Interviewer: How does a binder grip a helical surface where nonpolar patches lie among acidic and basic side chains? The target is a carboxymuconolactone decarboxylase-like domain-containing protein from Lysobacter.

Its sequence is: METAMSARLDYNAVDPQGTRALAGLQSYVDKSGLERSLIDLVNVRISQINGCAYCLRVHTEEAVARGESHRRLHLLRVWAEGPFTARERAALAWAEAITAVNQAPVSDAVYAGVSEHFGDHDLVALTYAAISMNAWNRLAIAFRKPDPALAA

The starting 68-residue minibinder is: MSLAEEVKKNPKSREAFREFLKESEMGEIFGYRAEMYGIDIDNMDDEDIDLMFDVLSDDDKAELRRMI

Structure prediction before any mutation:
Amino acid sequence: METAMSARLDYNAVDPQGTRALAGLQSYVDKSGLERSLIDLVNVRISQINGCAYCLRVHTEEAVARGESHRRLHLLRVWAEGPFTARERAALAWAEAITAVNQAPVSDAVYAGVSEHFGDHDLVALTYAAISMNAWNRLAIAFRKPDPALAA
Amino acid sequence: MSLAEEVKKNPKSREAFREFLKESEMGEIFGYRAEMYGIDIDNMDDEDIDLMFDVLSDDDKAELRRMI
């Protein structure tokens, strides 16, 4: 512990069926019809909040590969004042509220705001997108998922 | 027969799918998803193939179909 941050269990190797179940939830999100660019923003923002270095690297690089701007990603932690659309801001506010459920209620104001921009099916998909990313973050953090790309 | 079922059933199509996942313009994204999911692209079972197919866009599937 004191010499270097070391990996814990490799949860994929111990029981790949758990990872496959979670990948199935991500597959639902990917097929939901929700914009891939929006899912990318949600994934990066939740990874910033939870402090998952592995997930933050992967999803930032994924977003850039799909054409997301570095400027928008640098400003994502301050999205309320950044170059984001009203729909994106509503999704990010919702994703933050879902991430913080153990700290504060999911307020009626945030719900009304997201409902203004997302129909029922899209809102459910957005909620599962946020849940899915939180689950991936928790696995990687809890077991200190190794990332050779961060070893520099 | 779906493209995913073609890949599952035909060894040449499965080999082409593996090459597509590695070598296409979007190969970095496919690599990130395989890593995230714990999938070895060189050793995919049928469930792995289904999961990776859900990552493909319609444009990706059209490109793959041309290769098979």

Designer: It has to cover those patches while giving nearby charges a partner or access to water. Every structure and binding outcome here is predicted, not measured.

Interviewer: The first candidate changes binder tyrosine 32 to alanine, tyrosine 37 to threonine and aspartate 54 to asparagine. On the target, the first tyrosine touches Val58, Glu61 and Glu62, the second Ala23, Gln26 and Trp136, and the aspartate Ser27 and Lys31. Does it attach better?

Designer: No, it is predicted to attach far less well, with no reliable placement. Shrinking both rings may remove important packing, but the substitutions cannot be judged separately.

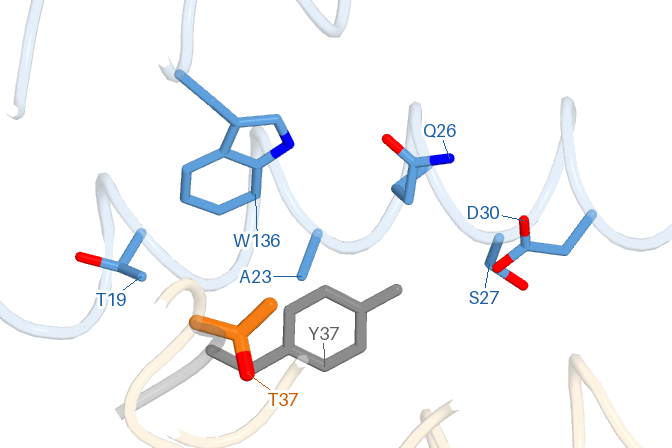
Tyrosine 37 to threonine near target Ala23, Gln26 and Trp136, with the old side chain gray, the new orange and target residues blue. In every panel, a dashed line is a polar contact in that particular model; the text follows the consensus of the predictions, so the two can differ.

Interviewer: Take tyrosine 37 to arginine, beside target Trp136, with glutamate 47 to arginine, where the acid pairs with target Arg20. Is this the better binder?

Designer: No, it is predicted far worse, and its position is uncertain. Plausibly, one new positive charge sits badly against a nonpolar patch while the other repels target Arg20.

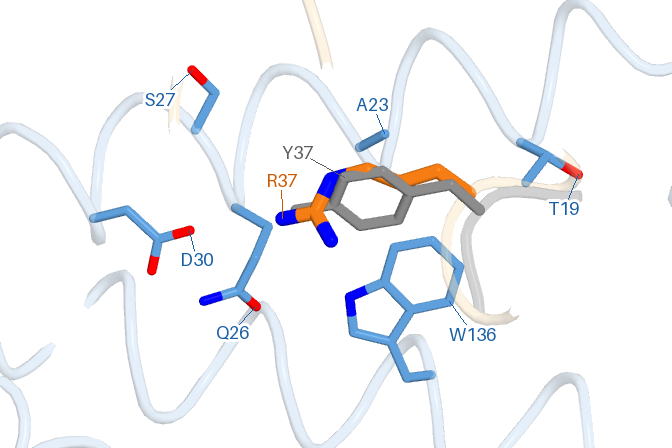
Tyrosine 37 to arginine, overlaid on the incumbent's pose, near target Ala23, Gln26 and Trp136.

Interviewer: Binder Arg33 forms salt bridges with target Asp30 and Glu62, Glu35 rests on target Tyr54, and Met36 on target His59 and Trp136. Would arginine 33 to tyrosine, glutamate 35 to methionine and methionine 36 to tyrosine improve on the incumbent?

Designer: No, a large predicted setback, without a dependable bound arrangement. Lost charge pairing and crowding by the new rings are both possible causes.

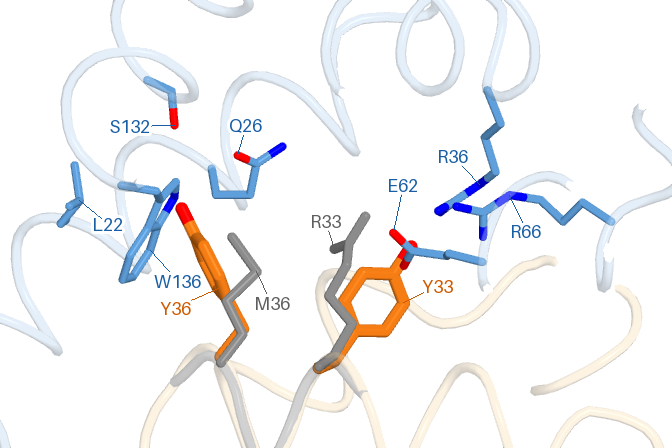
Methionine 36 to tyrosine and arginine 33 to tyrosine, overlaid on the incumbent's pose, near target Glu62 and Trp136.

Interviewer: Do methionine 26 to glutamine, arginine 33 to glutamine and aspartate 54 to valine weaken binding? The methionine grazes target Ala65 and Arg66, while the other two make salt bridges.

Designer: Yes, predicted binding is much weaker. Gln26 has no stable partner, Gln33 only brushes the target, and Val54 keeps target Ser27 but loses Lys31. Removing charge pairs from two helices probably loosens the interface, and binder Met36 and Tyr37 also lose some packing.

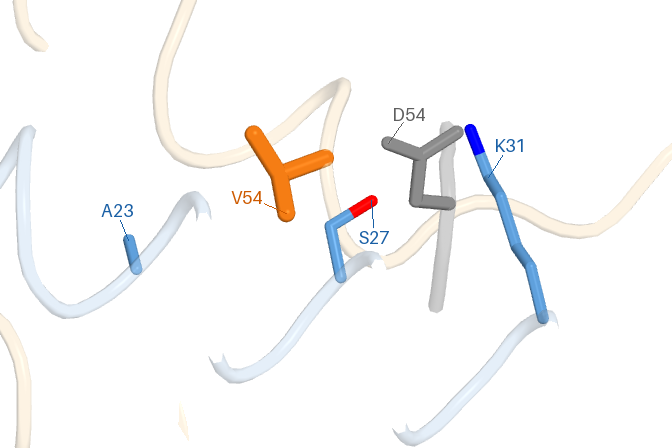
Aspartate 54 to valine near target Ser27 and Lys31.

Interviewer: Suppose we introduce isoleucine 29 to phenylalanine, tyrosine 32 to phenylalanine and valine 55 to methionine. The isoleucine lies against target Glu62, Ala65 and Arg66, the tyrosine hydrogen-bonds to target Glu61, and the valine has a backbone hydrogen bond with target Arg36. What happens?

Designer: Binding is expected to weaken. Phe29 moves to target Asp30 and Arg36, Phe32 loses the hydrogen bond, and Met55 merely skims target Ser27 and Lys31. The binder appears to shift, perhaps to accommodate the ring at 29.

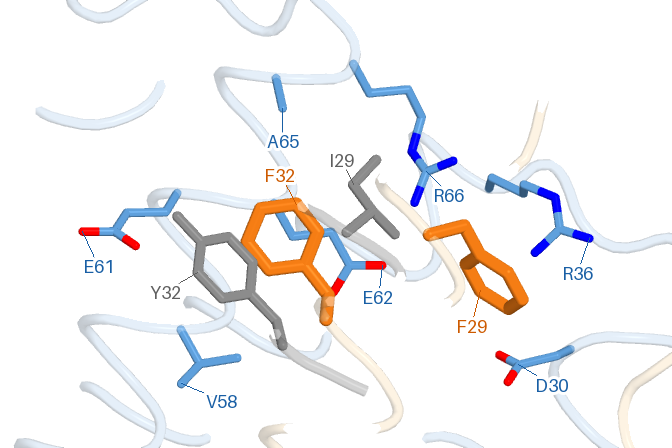
Tyrosine 32 to phenylalanine and isoleucine 29 to phenylalanine near target Asp30, Arg36, Glu61 and Glu62.

Interviewer: Next come methionine 36 to glutamine, at target His59 and Trp136, plus aspartate 45 to methionine and glutamate 47 to serine, replacing partners of target Arg20. Does the binder attach better?

Designer: No, less well in the prediction. Gln36 retains target Trp136 but not His59, and the other two hardly reach Arg20. Either reduced nonpolar packing or the missing salt bridges could be responsible.

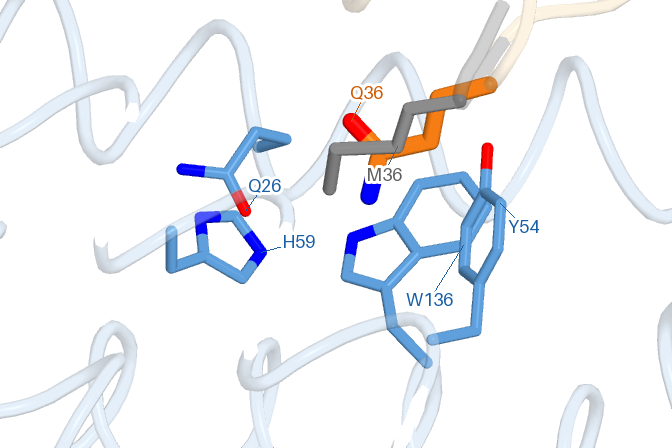
Methionine 36 to glutamine near target His59 and Trp136.

Interviewer: Consider tyrosine 32 to lysine, glycine 38 to methionine and aspartate 48 to alanine. On the target, the originals respectively cover Val58, brush Asn12 and pair with Arg20. Is this candidate better?

Designer: No, it is predicted far worse. No trustworthy pose emerges, so contacts cannot explain why, although alanine cannot supply the salt bridge.

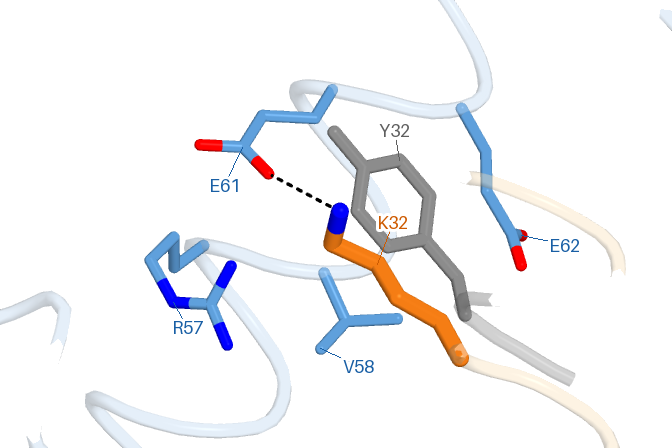
Tyrosine 32 to lysine near target Arg57, Val58 and Glu61.

Interviewer: Would tyrosine 37 to leucine and leucine 56 to phenylalanine be an improvement? The tyrosine sits against target Ala23, Gln26 and Trp136, and Leu56 just reaches target Arg36.

Designer: No, a large computed setback, with no convincing placement. Since Leu56 is peripheral, I suspect position 37 needs more than a merely hydrophobic side chain, though that substitution is not isolated.

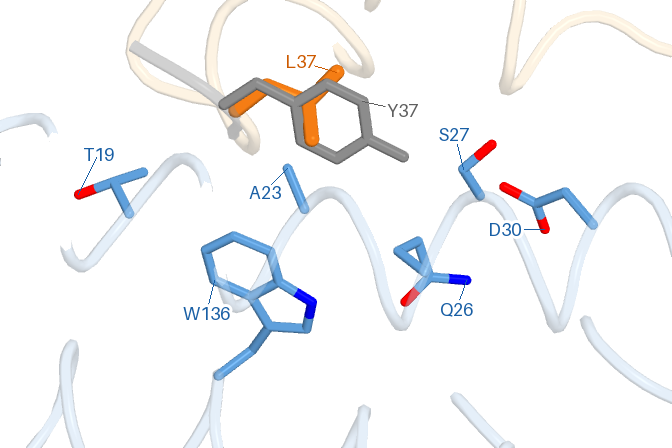
Tyrosine 37 to leucine near target Ala23, Gln26 and Trp136.

Interviewer: Is binding weaker with methionine 1 to glutamine, glutamate 25 to alanine and valine 55 to methionine? Only the valine has a steady partner, target Arg36.

Designer: Not weaker, just equivalent in the prediction, so the incumbent stays. Met55 keeps the backbone hydrogen bond, which plausibly depends little on its side chain, though binder Met36 slips off target His59.

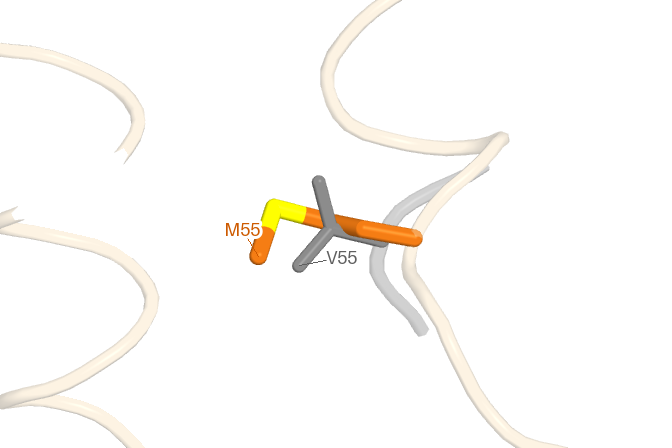
Valine 55 to methionine, with no target residue close enough to draw.

Interviewer: What would follow from isoleucine 29 to methionine, glutamate 35 to asparagine and leucine 51 to serine? The originals lie against the target around Glu62, Tyr54 and Ala23, respectively.

Designer: Predicted binding drops sharply. Asn35 gains hydrogen bonds with target Asn12, Tyr54 and Lys145, and Met29 retains target Glu62. However, Ser51 loses contact and binder Arg33 releases target Asp30. The new hydrogen bonds apparently cannot repay those losses.

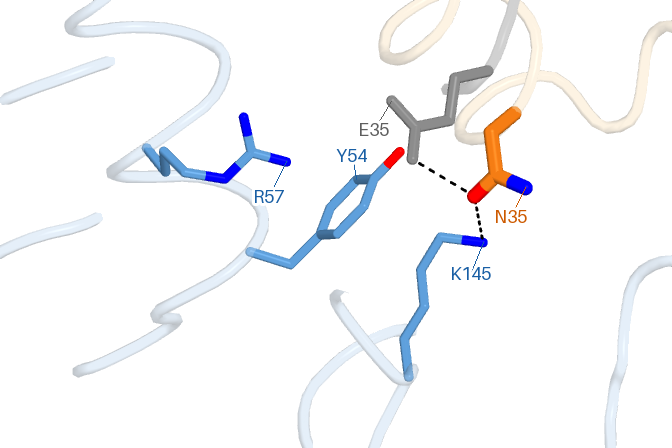
Glutamate 35 to asparagine near target Tyr54 and Lys145.

Interviewer: Does it attach better after tyrosine 32 to glutamine, arginine 33 to methionine and aspartate 45 to threonine? Those residues meet the target's Val58 patch, its Asp30 and Glu62 pair, and Arg20.

Designer: No, far less well, as modelled. Gln32 hydrogen-bonds to target Arg57 and Glu61, Met33 grazes target Glu62, and Thr45 disengages. Again, added hydrogen bonds seem a poor exchange for packing and salt bridges.

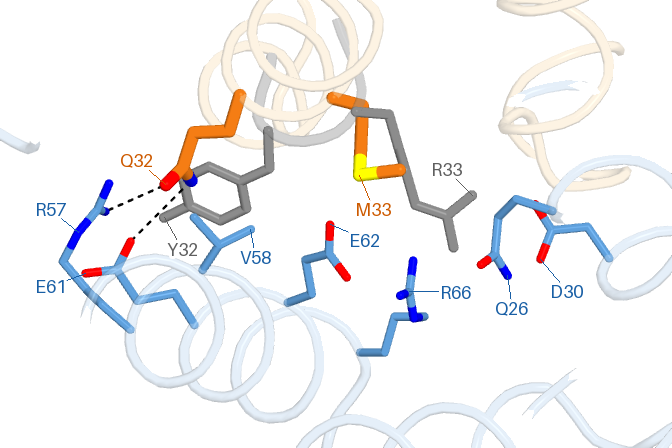
Tyrosine 32 to glutamine and arginine 33 to methionine near target Asp30, Arg57, Glu61 and Glu62.

Interviewer: Now isoleucine 29 to valine and serine 57 to aspartate. The isoleucine touches target Glu62, Ala65 and Arg66, and the serine has no regular partner. Is this the better binder?

Designer: Yes, predicted better, and both substitutions carry forward in the new incumbent. Val29 rests on target Glu62 alone, and Asp57 lightly touches target Arg36. An easier fit or favorable charge attraction might help, but the contacts do not settle it.

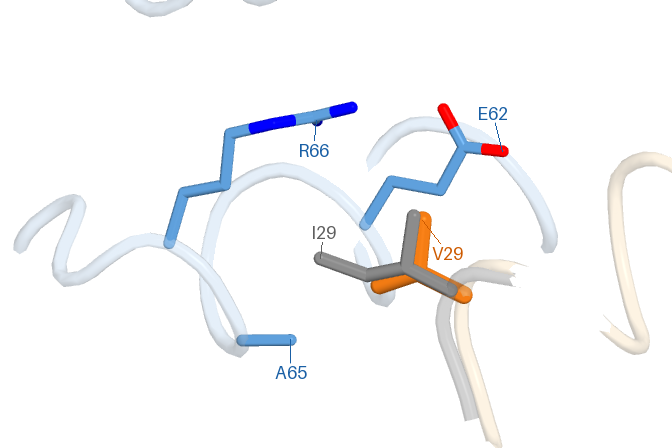
Isoleucine 29 to valine near target Glu62, Ala65 and Arg66.

Interviewer: Would valine 29 to tryptophan, tyrosine 32 to asparagine and glutamate 35 to tryptophan improve on that? Their target partners are Glu62 for the valine, Val58 and Glu61 for the tyrosine, and Tyr54 for the glutamate.

Designer: No, a major predicted setback. Trp29 adds target Arg66 and Trp35 adds target Lys145 and Pro148, while Asn32 keeps only target Val58. Bulk on either side may not compensate for a small polar residue at 32.

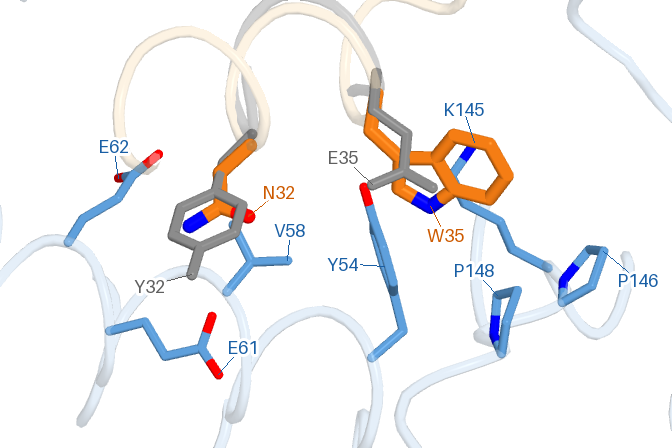
Tyrosine 32 to asparagine and glutamate 35 to tryptophan near target Tyr54, Val58, Lys145 and Pro148.

Interviewer: Do glutamate 19 to isoleucine, glutamate 28 to valine and aspartate 45 to serine make a weaker binder? Only the aspartate holds the target, at Arg20.

Designer: Not weaker, but comparable in the prediction, and the incumbent remains. Ile19 and Ser45 make no lasting contact, and Val28 brushes target Ala65. The salt bridge from position 45 looks dispensable.

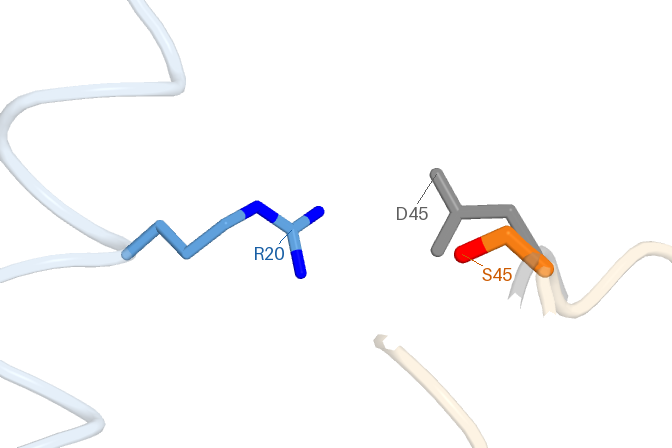
Aspartate 45 to serine near target Arg20.

Interviewer: Suppose arginine 33 to methionine and aspartate 48 to asparagine go in. The arginine pairs with target Asp30 and Glu62, the aspartate with target Arg20. What happens?

Designer: Binding is expected to weaken greatly. Met33 scarcely meets target Glu62, and Asn48 holds target Arg20 by a hydrogen bond instead. Both replacements are roughly similar in shape to the originals, which points to lost charge.

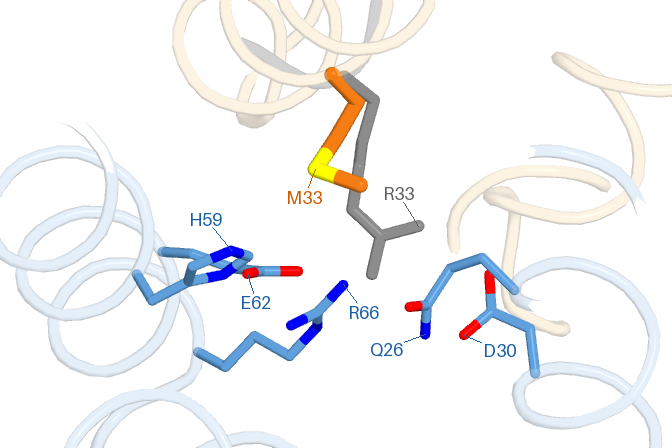
Arginine 33 to methionine near target Asp30 and Glu62.

Interviewer: Is attachment better with methionine 26 to valine, arginine 33 to lysine and glycine 38 to leucine? The arginine bridges those same acids, while the methionine skims target Ala65 and Arg66, and the glycine target Asn12.

Designer: No, predicted attachment is far poorer. Yet Lys33 keeps both salt bridges, and Leu38 settles against target Tyr11 and Asn12. Val26 loses contact, and binder Asp54 loses packing with target Ser27 and a backbone hydrogen bond with target Arg36. Replacing a flexible loop glycine may shift the helices, or lysine may imitate arginine imperfectly.

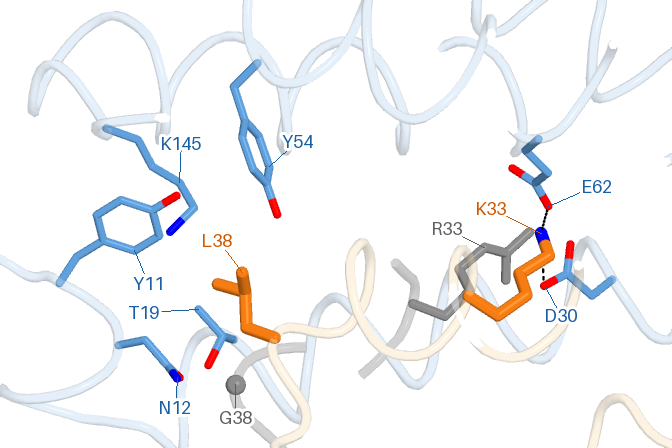
Arginine 33 to lysine and glycine 38 to leucine near target Tyr11, Asn12, Asp30 and Glu62.

Interviewer: Take valine 29 to arginine and arginine 33 to histidine, both at target Glu62, with valine 55 to glutamine, at target Arg36. Is this candidate better?

Designer: No, predicted much worse, with no credible docking. Histidine is shorter and mostly neutral, so it probably cannot span the target's acids, and Arg29 might repel target Arg66.

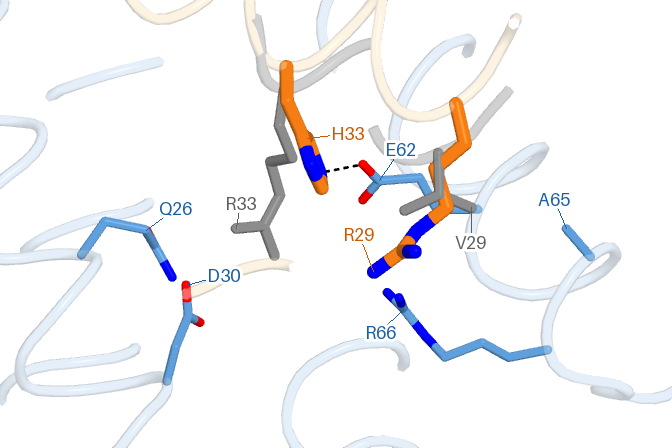
Arginine 33 to histidine and valine 29 to arginine near target Asp30, Glu62 and Arg66.

Interviewer: Would tyrosine 32 to leucine, glutamate 35 to aspartate and aspartate 45 to serine improve on the incumbent? On the target, the tyrosine covers Val58 and hydrogen-bonds to Glu61, the glutamate touches Tyr54, and the aspartate pairs with Arg20.

Designer: Yes, a predicted improvement, and all three are kept. Leu32 preserves packing against target Val58 and Glu61 without the hydrogen bond. Target Tyr54 gains hydrogen bonds with binder Asp35 and, through the backbone, Met36. Ser45 has no steady partner and appears earlier in a neutral candidate, so the gain probably comes from position 32, 35 or both.

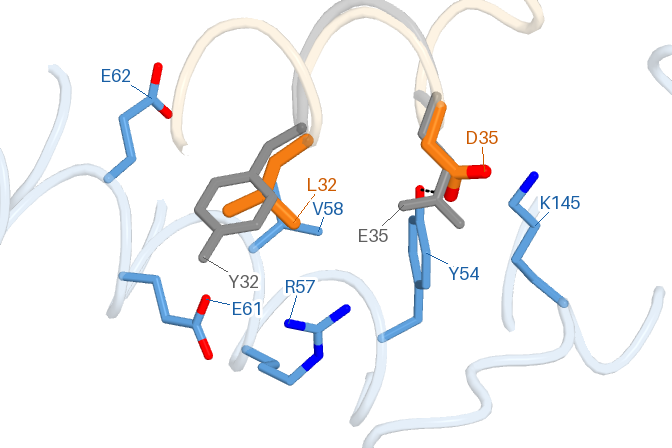
Tyrosine 32 to leucine and glutamate 35 to aspartate near target Tyr54, Val58 and Glu61.

Interviewer: Which design is best overall?

Designer: That one, which has a confidently modelled interface and is predicted to bind better than the start. It carries isoleucine 29 to valine, tyrosine 32 to leucine, glutamate 35 to aspartate, aspartate 45 to serine and serine 57 to aspartate.

Its sequence is: MSLAEEVKKNPKSREAFREFLKESEMGEVFGLRADMYGIDIDNMSDEDIDLMFDVLDDDDKAELRRMI

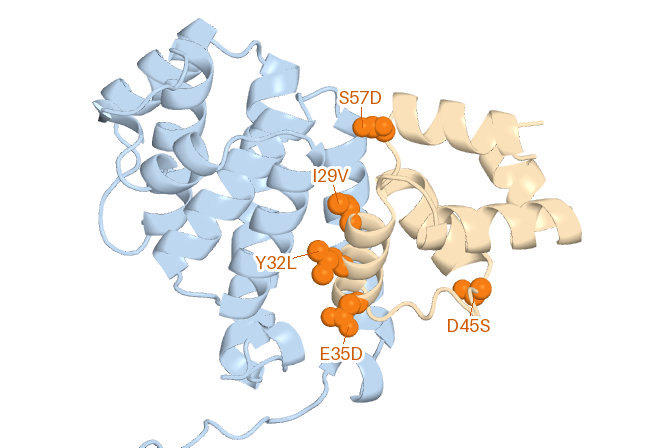
The final complex, with the target pale blue, the binder pale orange and side chains that differ from the start as orange spheres.

Interviewer: What does this target want from a binder?

Designer: The predictions favor an interface carried by the binder's third and fourth helices. On the third, they favor Arg33 between target Asp30 and Glu62, Met36 against target His59 and Trp136, and the Tyr37 ring over target Ala23, Gln26 and Trp136. Modest aliphatic side chains suit positions 29 and 32, and a short acid at 35 can hydrogen-bond to target Tyr54.

On the fourth, they favor acids at 47 and 48 beside target Arg20, leucine at 51 on target Ala23, and aspartate at 54 for target Ser27 and Lys31. Binder positions 45 and 55 look more forgiving.

Because the substitutions come in groups, individual preferences remain inferences. Still, the predictions argue against replacing binder Arg33 or Tyr37, adding bulk at 29 or 38, neutralizing 48 or 54, or putting polar side chains in place of the packing at 32, 36 and 51.